Antibody recognition of the thioredoxin active site

Thioredoxin is a small redox protein that reduces disulfide bonds through a pair of active-site cysteines. The site studied here surrounded its Trp-Cys-Pro-Pro-Cys motif and took in the adjoining helices and loops, a surface of nonpolar side chains and exposed backbone with polar residues at its edges.

Target sequence: MRELTLYNEDNFREIERHEGVAVVRFSAPWCPPCQMSEDIFNHFAEQIESDIKVGKVNVDLAPVLTTKYEIWGMPSVLMFKDGQLVQRIPGVKSAGFYQQALLELKKGQ

Starting antibody Fv: VH: QVQLVQSGAEVKKPGASVKVSCKASGYTSSNDPMHWVRQAPGQGLEWMGYIHPEVGITKYHQNFKDRVTMTRDTSISTAYMELSRLRSDDTAVYYCARVLGYYIPPKRKGYWGQGTTVTVSS VL: DIVMSQSPSSLSASVGDRVTITCKSSQSLKVSDSNRQWLAWYQQKPGKSPKLLIYWASTRASGVPDRFSGSGSGTDFTLTISSLQPEDFATYYCQQDNLVWTFGQGTKLEIK

Backbone model:
């Protein structure tokens, strides 16, 4: 199983300074839909190119990021291109949904 | 205002099936599962399972997994619980329930349907 | 399954009394990487749906009077009503709510 980088206020600038694509899942450990869908996201993450940064944020441990990116629902998957937020995917989605969103992001830039 | 409104009371014979509906209204976004809980007369609350109403992921309690089916129709914001091969000890009030999670600030709000009485008698 | 055990099964009390209801889980309800716990308390009056009182062991739900308080950690939890009011006579359930739900058997609180 691929381990995902845990991001917080101390290291999130790795995402914000990344030249290329990054995918970050915001979740809470007390969040039932987050628990329901963790395996779906992990499966998606195992299938994507190695030069794409993939990580996760625990909102209980990263309140400043959670506020900055206006995370009102969980889980939320955010996709970045060259450090800029370009896709916001709230809620539980299939791996195919994430794959299609990533494809569209690559085409648009 | 979020409301969960359930279908009306049912009287069934042993061996039949019942399908209870739960319509959500006043709800702009739904990411938390819909739970089903029953309560036999004079008894406590018994969790039956959940369904995520948008993507249809389900989990059933072991005691019901071979007799219960939970479905939903997203076009009318309605979840369903069907219990088959009914027995007299399935007589209960059946509730749908949802606990919404909010994240800025973190809090939770619980919503329960009014309950649907199912009576199984020969 | 996580087993939730409540005590007492029933009690009689008068308006103004302080009451305490306990709940014990068969496993720790602490949430990893968080200060929260998967423990809730519900109130149910005859003929009515359950009403959420307390979540995360100690957080009062919106609109719940401050005479209701929750405490405890890990496996041992307590609901306290500091001064009973006439509307507080009901059945109370503890609940483990980590995605799958488990309810305690309930505590019936009756007027003396």
């Amino acid at each position: 199983m691929r381990e995902l980088t845990l991001y917080n206020e101390d290291n999130f600038r790795e995402i914000e300074r990344h030249e290329g694509v990054a995918v970050v899942r915001f979740s809470a450990p007390w969040c039932p839909p987050c628990q329901m869908s963790e395996d779906i996201f992990n499966h998606f993450a195992e299938q994507i190119e190695s030069d794409i940064k993939v990580g996760k944020v625990n909102v209980d441990l990263a309140p400043v990021l959670t506020t900055k990116y206006e995370i009102w629902g969980m889980p939320s998957v955010l996709m970045f291109k060259d450090g800029q937020l370009v896709q916001r995917i709230p809620g539980v989605k299939s791996a195919g949904f994430y794959q299609q969103a990533l494809l569209e992001l690559k085409k648009g830039q | 205002q979020v409301q969960l409104v359930q279908s009306g009371a049912e009287v069934k014979k042993p061996g039949a099936s019942v399908k209870v509906s739960c319509k959500a209204s006043g709800y702009t976004s739904s990411n938390d599962p819909m739970h089903w809980v029953r309560q036999a007369p004079g008894q406590g609350l018994e969790w039956m399972g959940y369904i995520h109403p948008e993507v249809g992921i389900t989990k059933y309690h072991q005691n019901f997994k071979d007799r219960v089916t939970m479905t939903r129709d997203t076009s009318i914001s309605t979840a369903y619980m069907e219990l088959s091969r009914l027995r007299s000890d399935d007589t209960a009030v059946y509730y749908c329930a949802r606990v919404l999670g909010y994240y800025i600030p973190p809090k939770r709000k619980g919503y329960w349907g009014q309950g649907t009485t199912v009576t199984v008698s020969s | 399954d996580i087993v939730m055990s409540q005590s007492p099964s029933s009690l009689s009390a008068s308006v103004g009394d302080r009451v305490t209801i306990t709940c014990k889980s068969s496993q720790s309800l602490k949430v990893s990487d968080s200060n929260r716990q998967w423990l809730a308390w519900y109130q149910q009056k005859p003929g009515k749906s359950p009403k959420l009182l307390i979540y995360w062991a100690s957080t009062r739900a919106s609109g719940v009077p401050d005479r209701f308080s929750g405490s405890g950690s890990g496996t041992d939890f307590t609901l306290t009503i500091s001064s009973l009011q006439p509307e507080d006579f009901a059945t109370y359930y503890c609940q483990q709510d980590n995605l799958v739900w488990t309810f305690g058997q309930g505590t019936k609180l009756e007027i003396k």

All structures were computed, and each outcome was a judgement of the predicted interface rather than a measurement. Numbering is sequential along each chain and follows no antibody scheme. Antibody residues are marked VH or VL, and unmarked residues belong to thioredoxin.

In the starting model, CDR-H1 lay against Pro33, Met36 and Gly91, CDR-H2 covered Met36, Ile40 and Val92, and CDR-H3 ran along the loop from Ile71 to Met74. The first two VL loops gathered around Trp30, while CDR-L3 met Pro32, Gln35 and Met36. This design was the initial running best, and each mutant was made from the running best and compared with it.

The first mutant carried VL D33F in CDR-L1, where the aspartate had used its backbone to hydrogen bond with Asn58. It was predicted to bind more weakly and was set aside. The complex could not be placed reliably, so the cause remained uncertain, though a phenyl ring may have been ill suited to this polar edge.

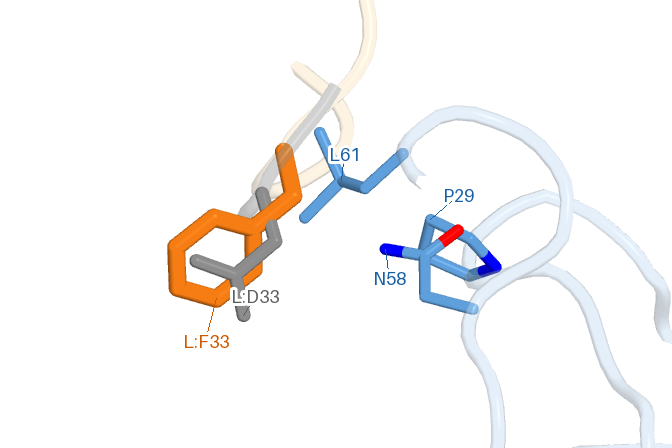
VL D33F beside Pro29, Asn58 and Leu61, with the old side chain in gray, the new one in orange and target residues in blue. Here and below, any dashes link polar atoms that lie close in one sampled model; the text follows the consensus of the predictions, so the two can differ.

VH D32P in CDR-H1 was paired with VH I57L in CDR-H2. The aspartate had only grazed Pro33, whereas the isoleucine had rested on Met36 and Ile40. The calculation strongly disfavored the pair and gave no dependable binding geometry. Proline may have distorted its loop, but its effect could not be separated from that of the leucine.

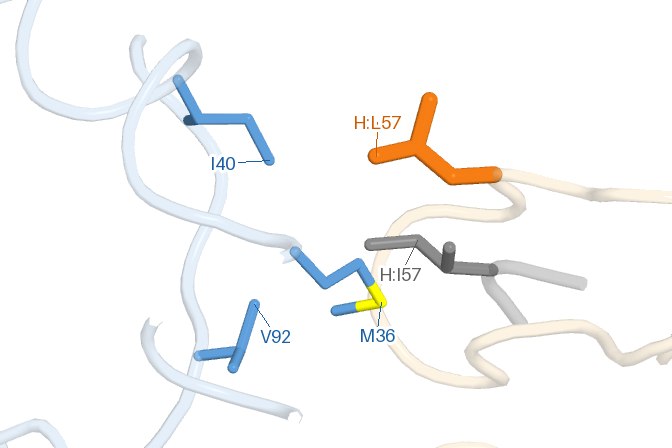
VH I57L with Met36, Ile40 and Val92 of the target.

Another mutant combined VH Y103D with VL D33K. The tyrosine, in CDR-H3, had spread across Trp30, Trp72, Gly73 and Met74, and the aspartate had made the backbone hydrogen bond to Asn58. Predicted binding was essentially unchanged, and the starting design was retained. VH Asp103 only brushed the target, VL Lys33 found no lasting partner, and VL Ser34 lost a hydrogen bond to Asp60. The tyrosine's broad contact was perhaps worth less than it looked, unless the two mutations offset each other.

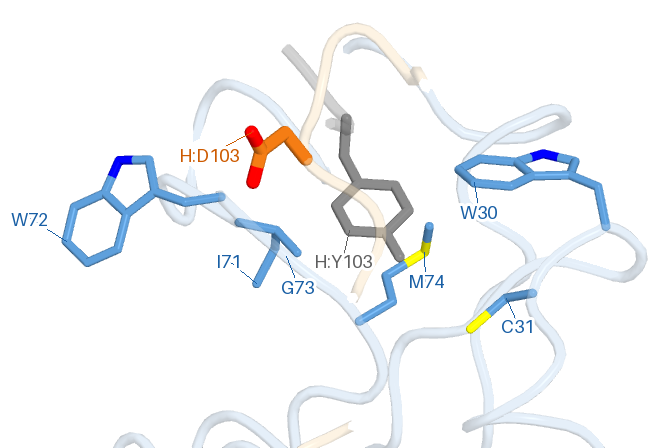
VH Y103D amid Trp30, Cys31 and the target loop from Ile71 to Met74.

VH P33Y and VL R36A replaced a CDR-H1 proline that lay against Met36 and a CDR-L1 arginine that leaned on Trp30 and formed a salt bridge with Asp60. The result was a much poorer predicted binder, with no trustworthy placement on the target. Alanine may have left Trp30 poorly covered, or tyrosine may have fitted badly near Met36.

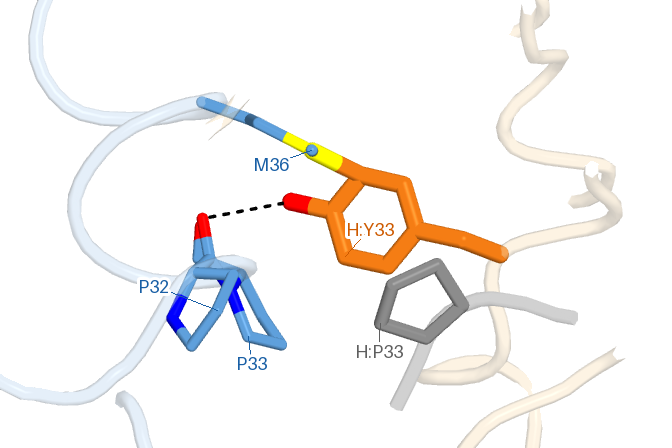
VH P33Y next to the target's Pro32, Pro33 and Met36.

Next came VH Y103T with VL R36K, changing the tyrosine that spanned Trp30 and the Trp72 loop and the arginine that joined Trp30 and Asp60. The modelled interaction became much stronger, and this mutant became the running best. VH Thr103 only skimmed the tyrosine's former partners, and VL Lys36 stayed on Trp30 without the salt bridge. VH Val55 gained contact with Ile40 and VL Trp38 with Pro32, while VH Ile104 left Ile71 and VL Ser34 lost its bond to Asp60. The smaller side chains may have let the Fv settle differently, although neither mutation could be credited alone. The polar links to Asp60 appeared dispensable.

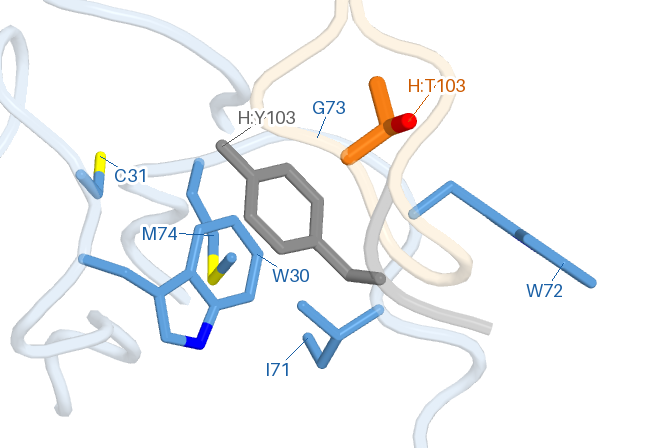
VH Y103T shown with Trp30, Trp72, Gly73 and Met74.

On this new background, VH P33F altered the proline that touched Met36. The mutant was predicted to bind more tightly and was carried forward as the running best. The phenyl ring reached Pro32 and Pro33 as well as Met36. Nearby, VH Glu54 formed a salt bridge with Lys93, and VH Asn31 settled against Val92 but gave up a hydrogen bond to the Met74 backbone. VH Tyr50 eased off Met36, and VH Val55 off Ile40.

Aromatic faces pack well against proline rings, so fuller coverage of this nonpolar patch was a likely reason for the gain. Tyrosine at the same position had been tested on a different background and alongside VL R36A, so its outcome could not be blamed on the hydroxyl group alone.

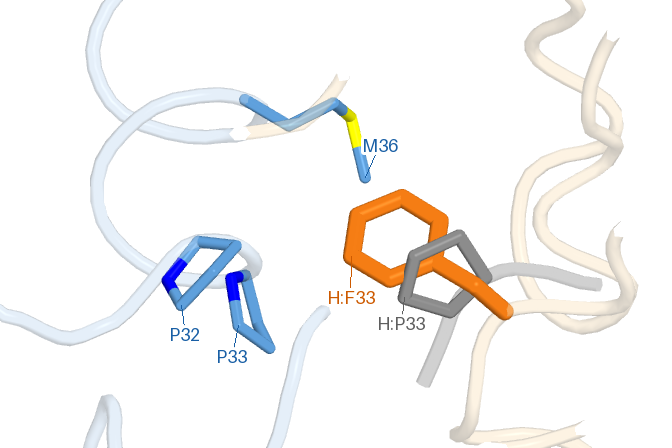
VH P33F with Pro32, Pro33 and Met36 of thioredoxin.

VH I104L changed a CDR-H3 residue that now sat against Val59, Thr66 and Met74 and shared a main-chain hydrogen bond with Trp72. The calculation showed no clear preference, and isoleucine was kept. Leucine preserved the hydrogen bond and the contacts with Val59 and Met74, trading Thr66 for Trp30 and Ile71, while VH Thr103 slipped off Trp72. This nonpolar surface seemed to accept either branching pattern.

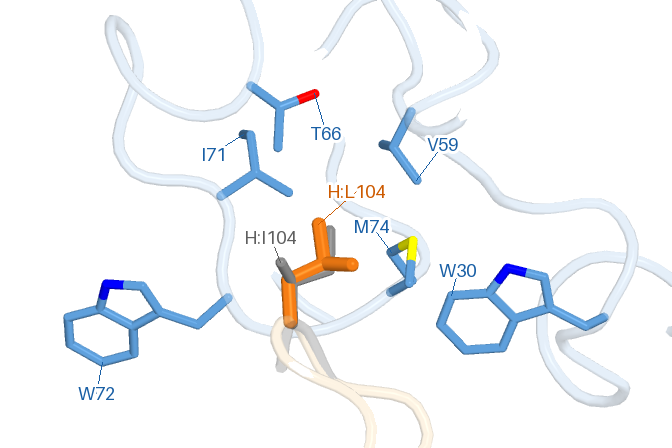
VH I104L among Trp30, Val59, Thr66, Ile71, Trp72 and Met74.

In CDR-L1, VL V31F enlarged a valine that fitted against Pro29 and Trp30. This mutation was expected to hurt binding badly. The phenylalanine retained only Pro29, and VH Thr103 again lost Trp72. The ring was probably too bulky to sit as the valine had, and may have shifted the Fv.

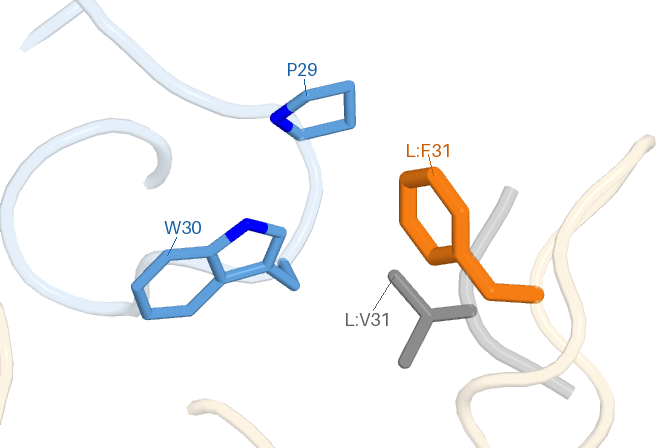
VL V31F beside Pro29 and Trp30.

VH P106A was made together with VL S32N. The CDR-H3 proline had lain against Trp30, and the CDR-L1 serine had made glancing contact with Pro29. The modelled interaction weakened sharply. Alanine still met Trp30 and asparagine still grazed Pro29, so the contacts did not explain the loss. One possibility was that proline had held CDR-H3 in a useful shape.

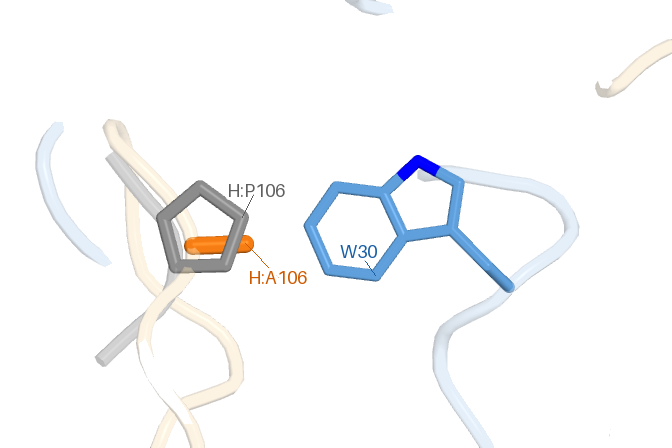
VH P106A and the target's Trp30.

VH Y50F and VL S34R concerned two lightly engaged residues, a tyrosine at the edge of Met36 and a serine just within reach of Pro29, Trp30 and Asp60. The mutant was predicted to bind far more weakly. Neither new side chain held a consistent contact, VL Trp38 came away from Trp30 and Pro32, and VH Asn31 no longer packed against Val92. One or both changes apparently disturbed packing well beyond their own positions.

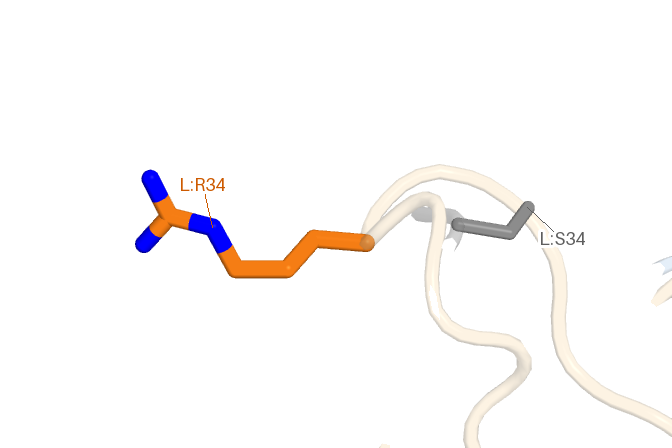
VL S34R, with the old binder laid onto the new pose and no target residue near enough to be drawn.

VH N31S was combined with VL K36I. The asparagine had contacted Gly91 and Val92 and hydrogen bonded to the Val92 backbone, while the lysine had lain along Trp30. This combination was heavily disfavored by the calculation. Serine turned to Pro33 and the Met74 backbone, and VH Ser30 picked up a main-chain bond with Val92. Isoleucine remained on Trp30, but VL Leu99 lost Met36. The replacement hydrogen bonds evidently did not compensate, though either mutation could have caused the decline.

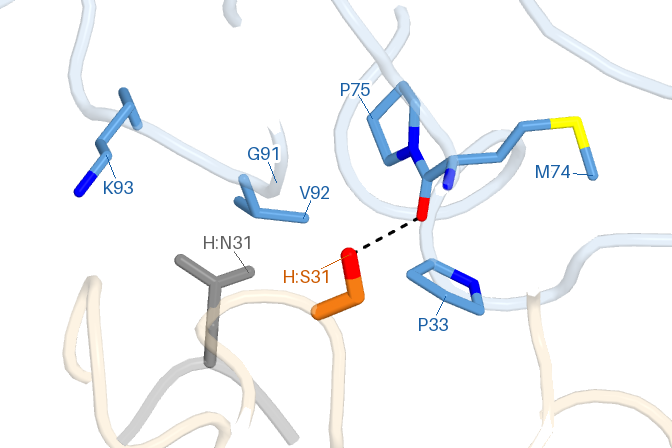
VH N31S near Pro33, Met74, Gly91 and Val92.

VH Y102V and VL W56F each reduced an aromatic side chain. The CDR-H3 tyrosine had covered Cys31, Pro32 and Pro33 while bonding backbone to backbone with Met74, and the CDR-L2 tryptophan had met Trp30. The mutant was a poorer predicted binder. Valine kept the backbone bond but no longer reached Pro32, and phenylalanine stayed on Trp30. VH Asn31 exchanged its Val92 packing for a bond to the Met74 backbone, VH Ile104 regained Ile71, and VH Thr103 left Trp72. Thinner coverage of the active-site motif was a plausible cause.

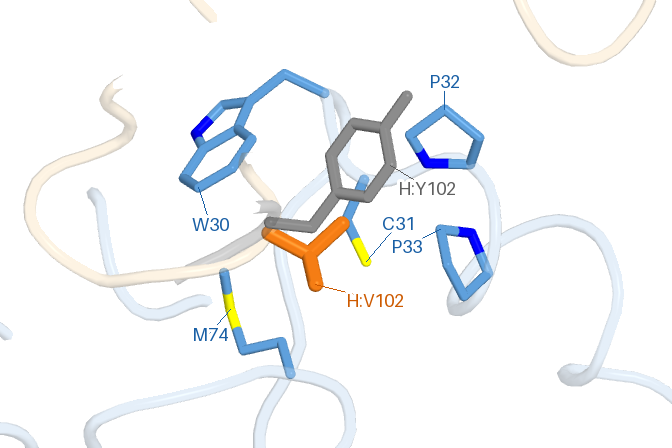
VH Y102V with Met74 and the target segment from Trp30 to Pro33.

VH I57V shortened the CDR-H2 isoleucine that bridged Met36 and Ile40. The modelled interaction stayed about as strong, and the running best stood. Valine held Met36 and let go of Ile40, suggesting that the latter contact contributed little.

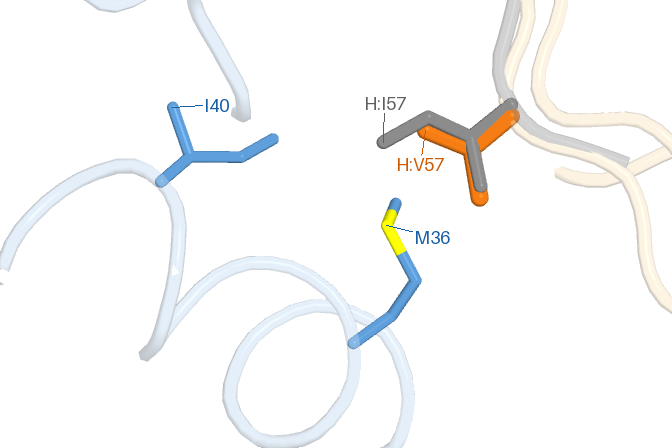
VH I57V alongside Met36 and Ile40.

VL K36W put an indole in place of the lysine lying on Trp30. Predicted binding fell steeply. The tryptophan still touched Trp30, and VH Val55 and VH Ile104 even gained Ile40 and Ile71, respectively, so the contacts offered no explanation. A flexible, positively charged side chain may have been better suited to the neighborhood of Asp60, even without a salt bridge.

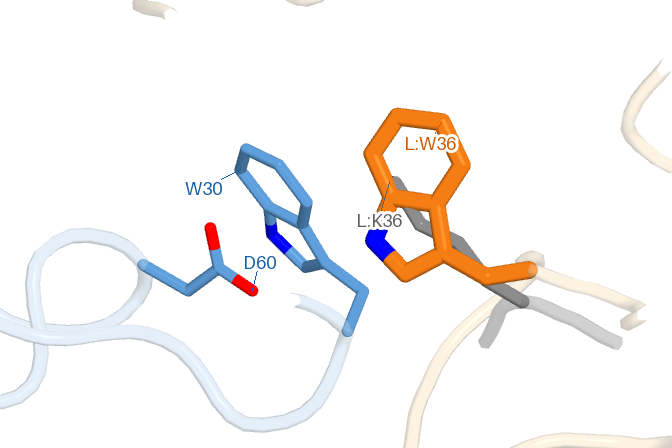
VL K36W with Trp30 and Asp60 of the target.

VH T103L was joined by VL N98H in CDR-L3. The threonine had rested on Trp72, and the asparagine had lightly touched Gln35. Together the mutations were expected to hurt considerably. Leucine only grazed Trp72 and Gly73, whereas histidine met Pro32 and hydrogen bonded to the Trp30 backbone. VL Ser34 gained Trp30 and VH Ile104 gained Ile71, but VL Val31 lost Pro29 and VL Trp56 lost Trp30. The new contacts may have come at the cost of a better arrangement around that tryptophan.

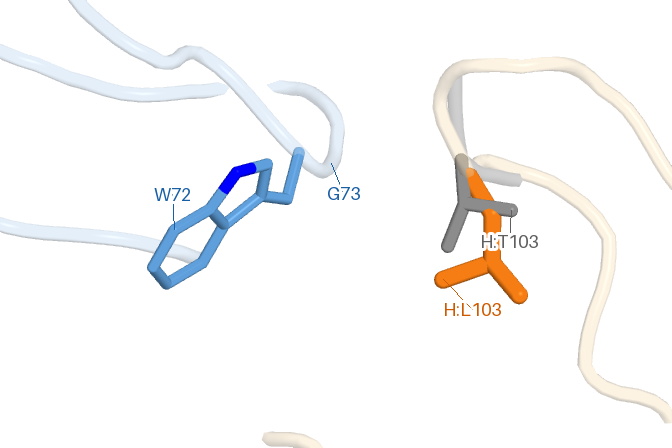
VH T103L next to Trp72 and Gly73.

VL V31Y and VL K36I changed two CDR-L1 residues that flanked Trp30, the valine also touching Pro29. The calculation strongly disfavored this mutant. Both replacements kept those partners, yet packing was lost between VH Asn31 and Val92, VH Tyr102 and Cys31, and VH Thr103 and Trp72. A reshaped CDR-L1 may have displaced VH. The result agreed with the earlier changes at both positions, without showing which mattered more.

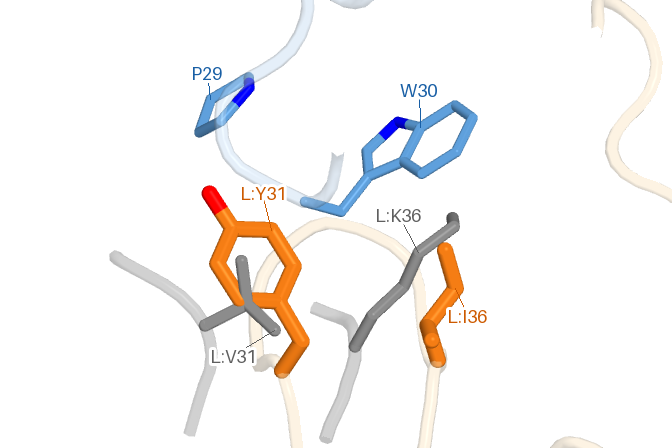
VL V31Y and VL K36I with Pro29 and Trp30.

The best design overall carried VH P33F, VH Y103T and VL R36K. It was a far better predicted binder than the starting Fv, and its interface was modelled with confidence.

Final sequence: VH: QVQLVQSGAEVKKPGASVKVSCKASGYTSSNDFMHWVRQAPGQGLEWMGYIHPEVGITKYHQNFKDRVTMTRDTSISTAYMELSRLRSDDTAVYYCARVLGYTIPPKRKGYWGQGTTVTVSS VL: DIVMSQSPSSLSASVGDRVTITCKSSQSLKVSDSNKQWLAWYQQKPGKSPKLLIYWASTRASGVPDRFSGSGSGTDFTLTISSLQPEDFATYYCQQDNLVWTFGQGTKLEIK

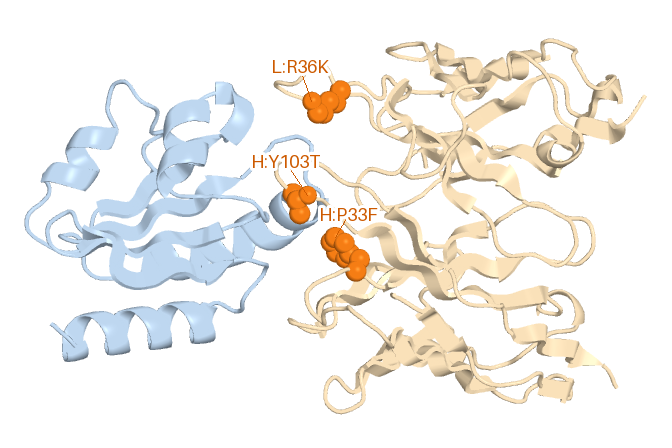
The whole final complex, with thioredoxin in pale blue, the Fv in pale orange and the side chains that differ from the start as orange spheres.

The predictions favored a binder that covered the nonpolar active-site motif and hydrogen bonded to the neighboring backbone. Aromatic rings at VH Phe33 and VH Tyr102 suited Pro32 and Pro33. Trp30 was best enclosed by compact VL Val31, flexible and cationic VL Lys36, and the rings of VL Trp38, VL Trp56 and VH Pro106. The CDR-H3 main chain paired with Trp72 and Met74, with a small threonine at VH position 103 and either isoleucine or leucine at 104. VH Asn31 bonded to the Val92 backbone beside the salt bridge from VH Glu54 to Lys93, while Met36 was met by VL Leu99 and either isoleucine or valine at VH position 57.

The clearest thing to avoid was added aromatic bulk in CDR-L1, which was disfavored in single mutants at VL positions 31, 33 and 36. Paired mutations argued more tentatively against shrinking VH Asn31, VH Tyr102 or VH Pro106, or disturbing the VL tryptophans around Trp30. The favored design needed no salt bridge to Asp60, and close fit around Trp30 and the two prolines appeared to matter more to predicted binding than extra contacts did.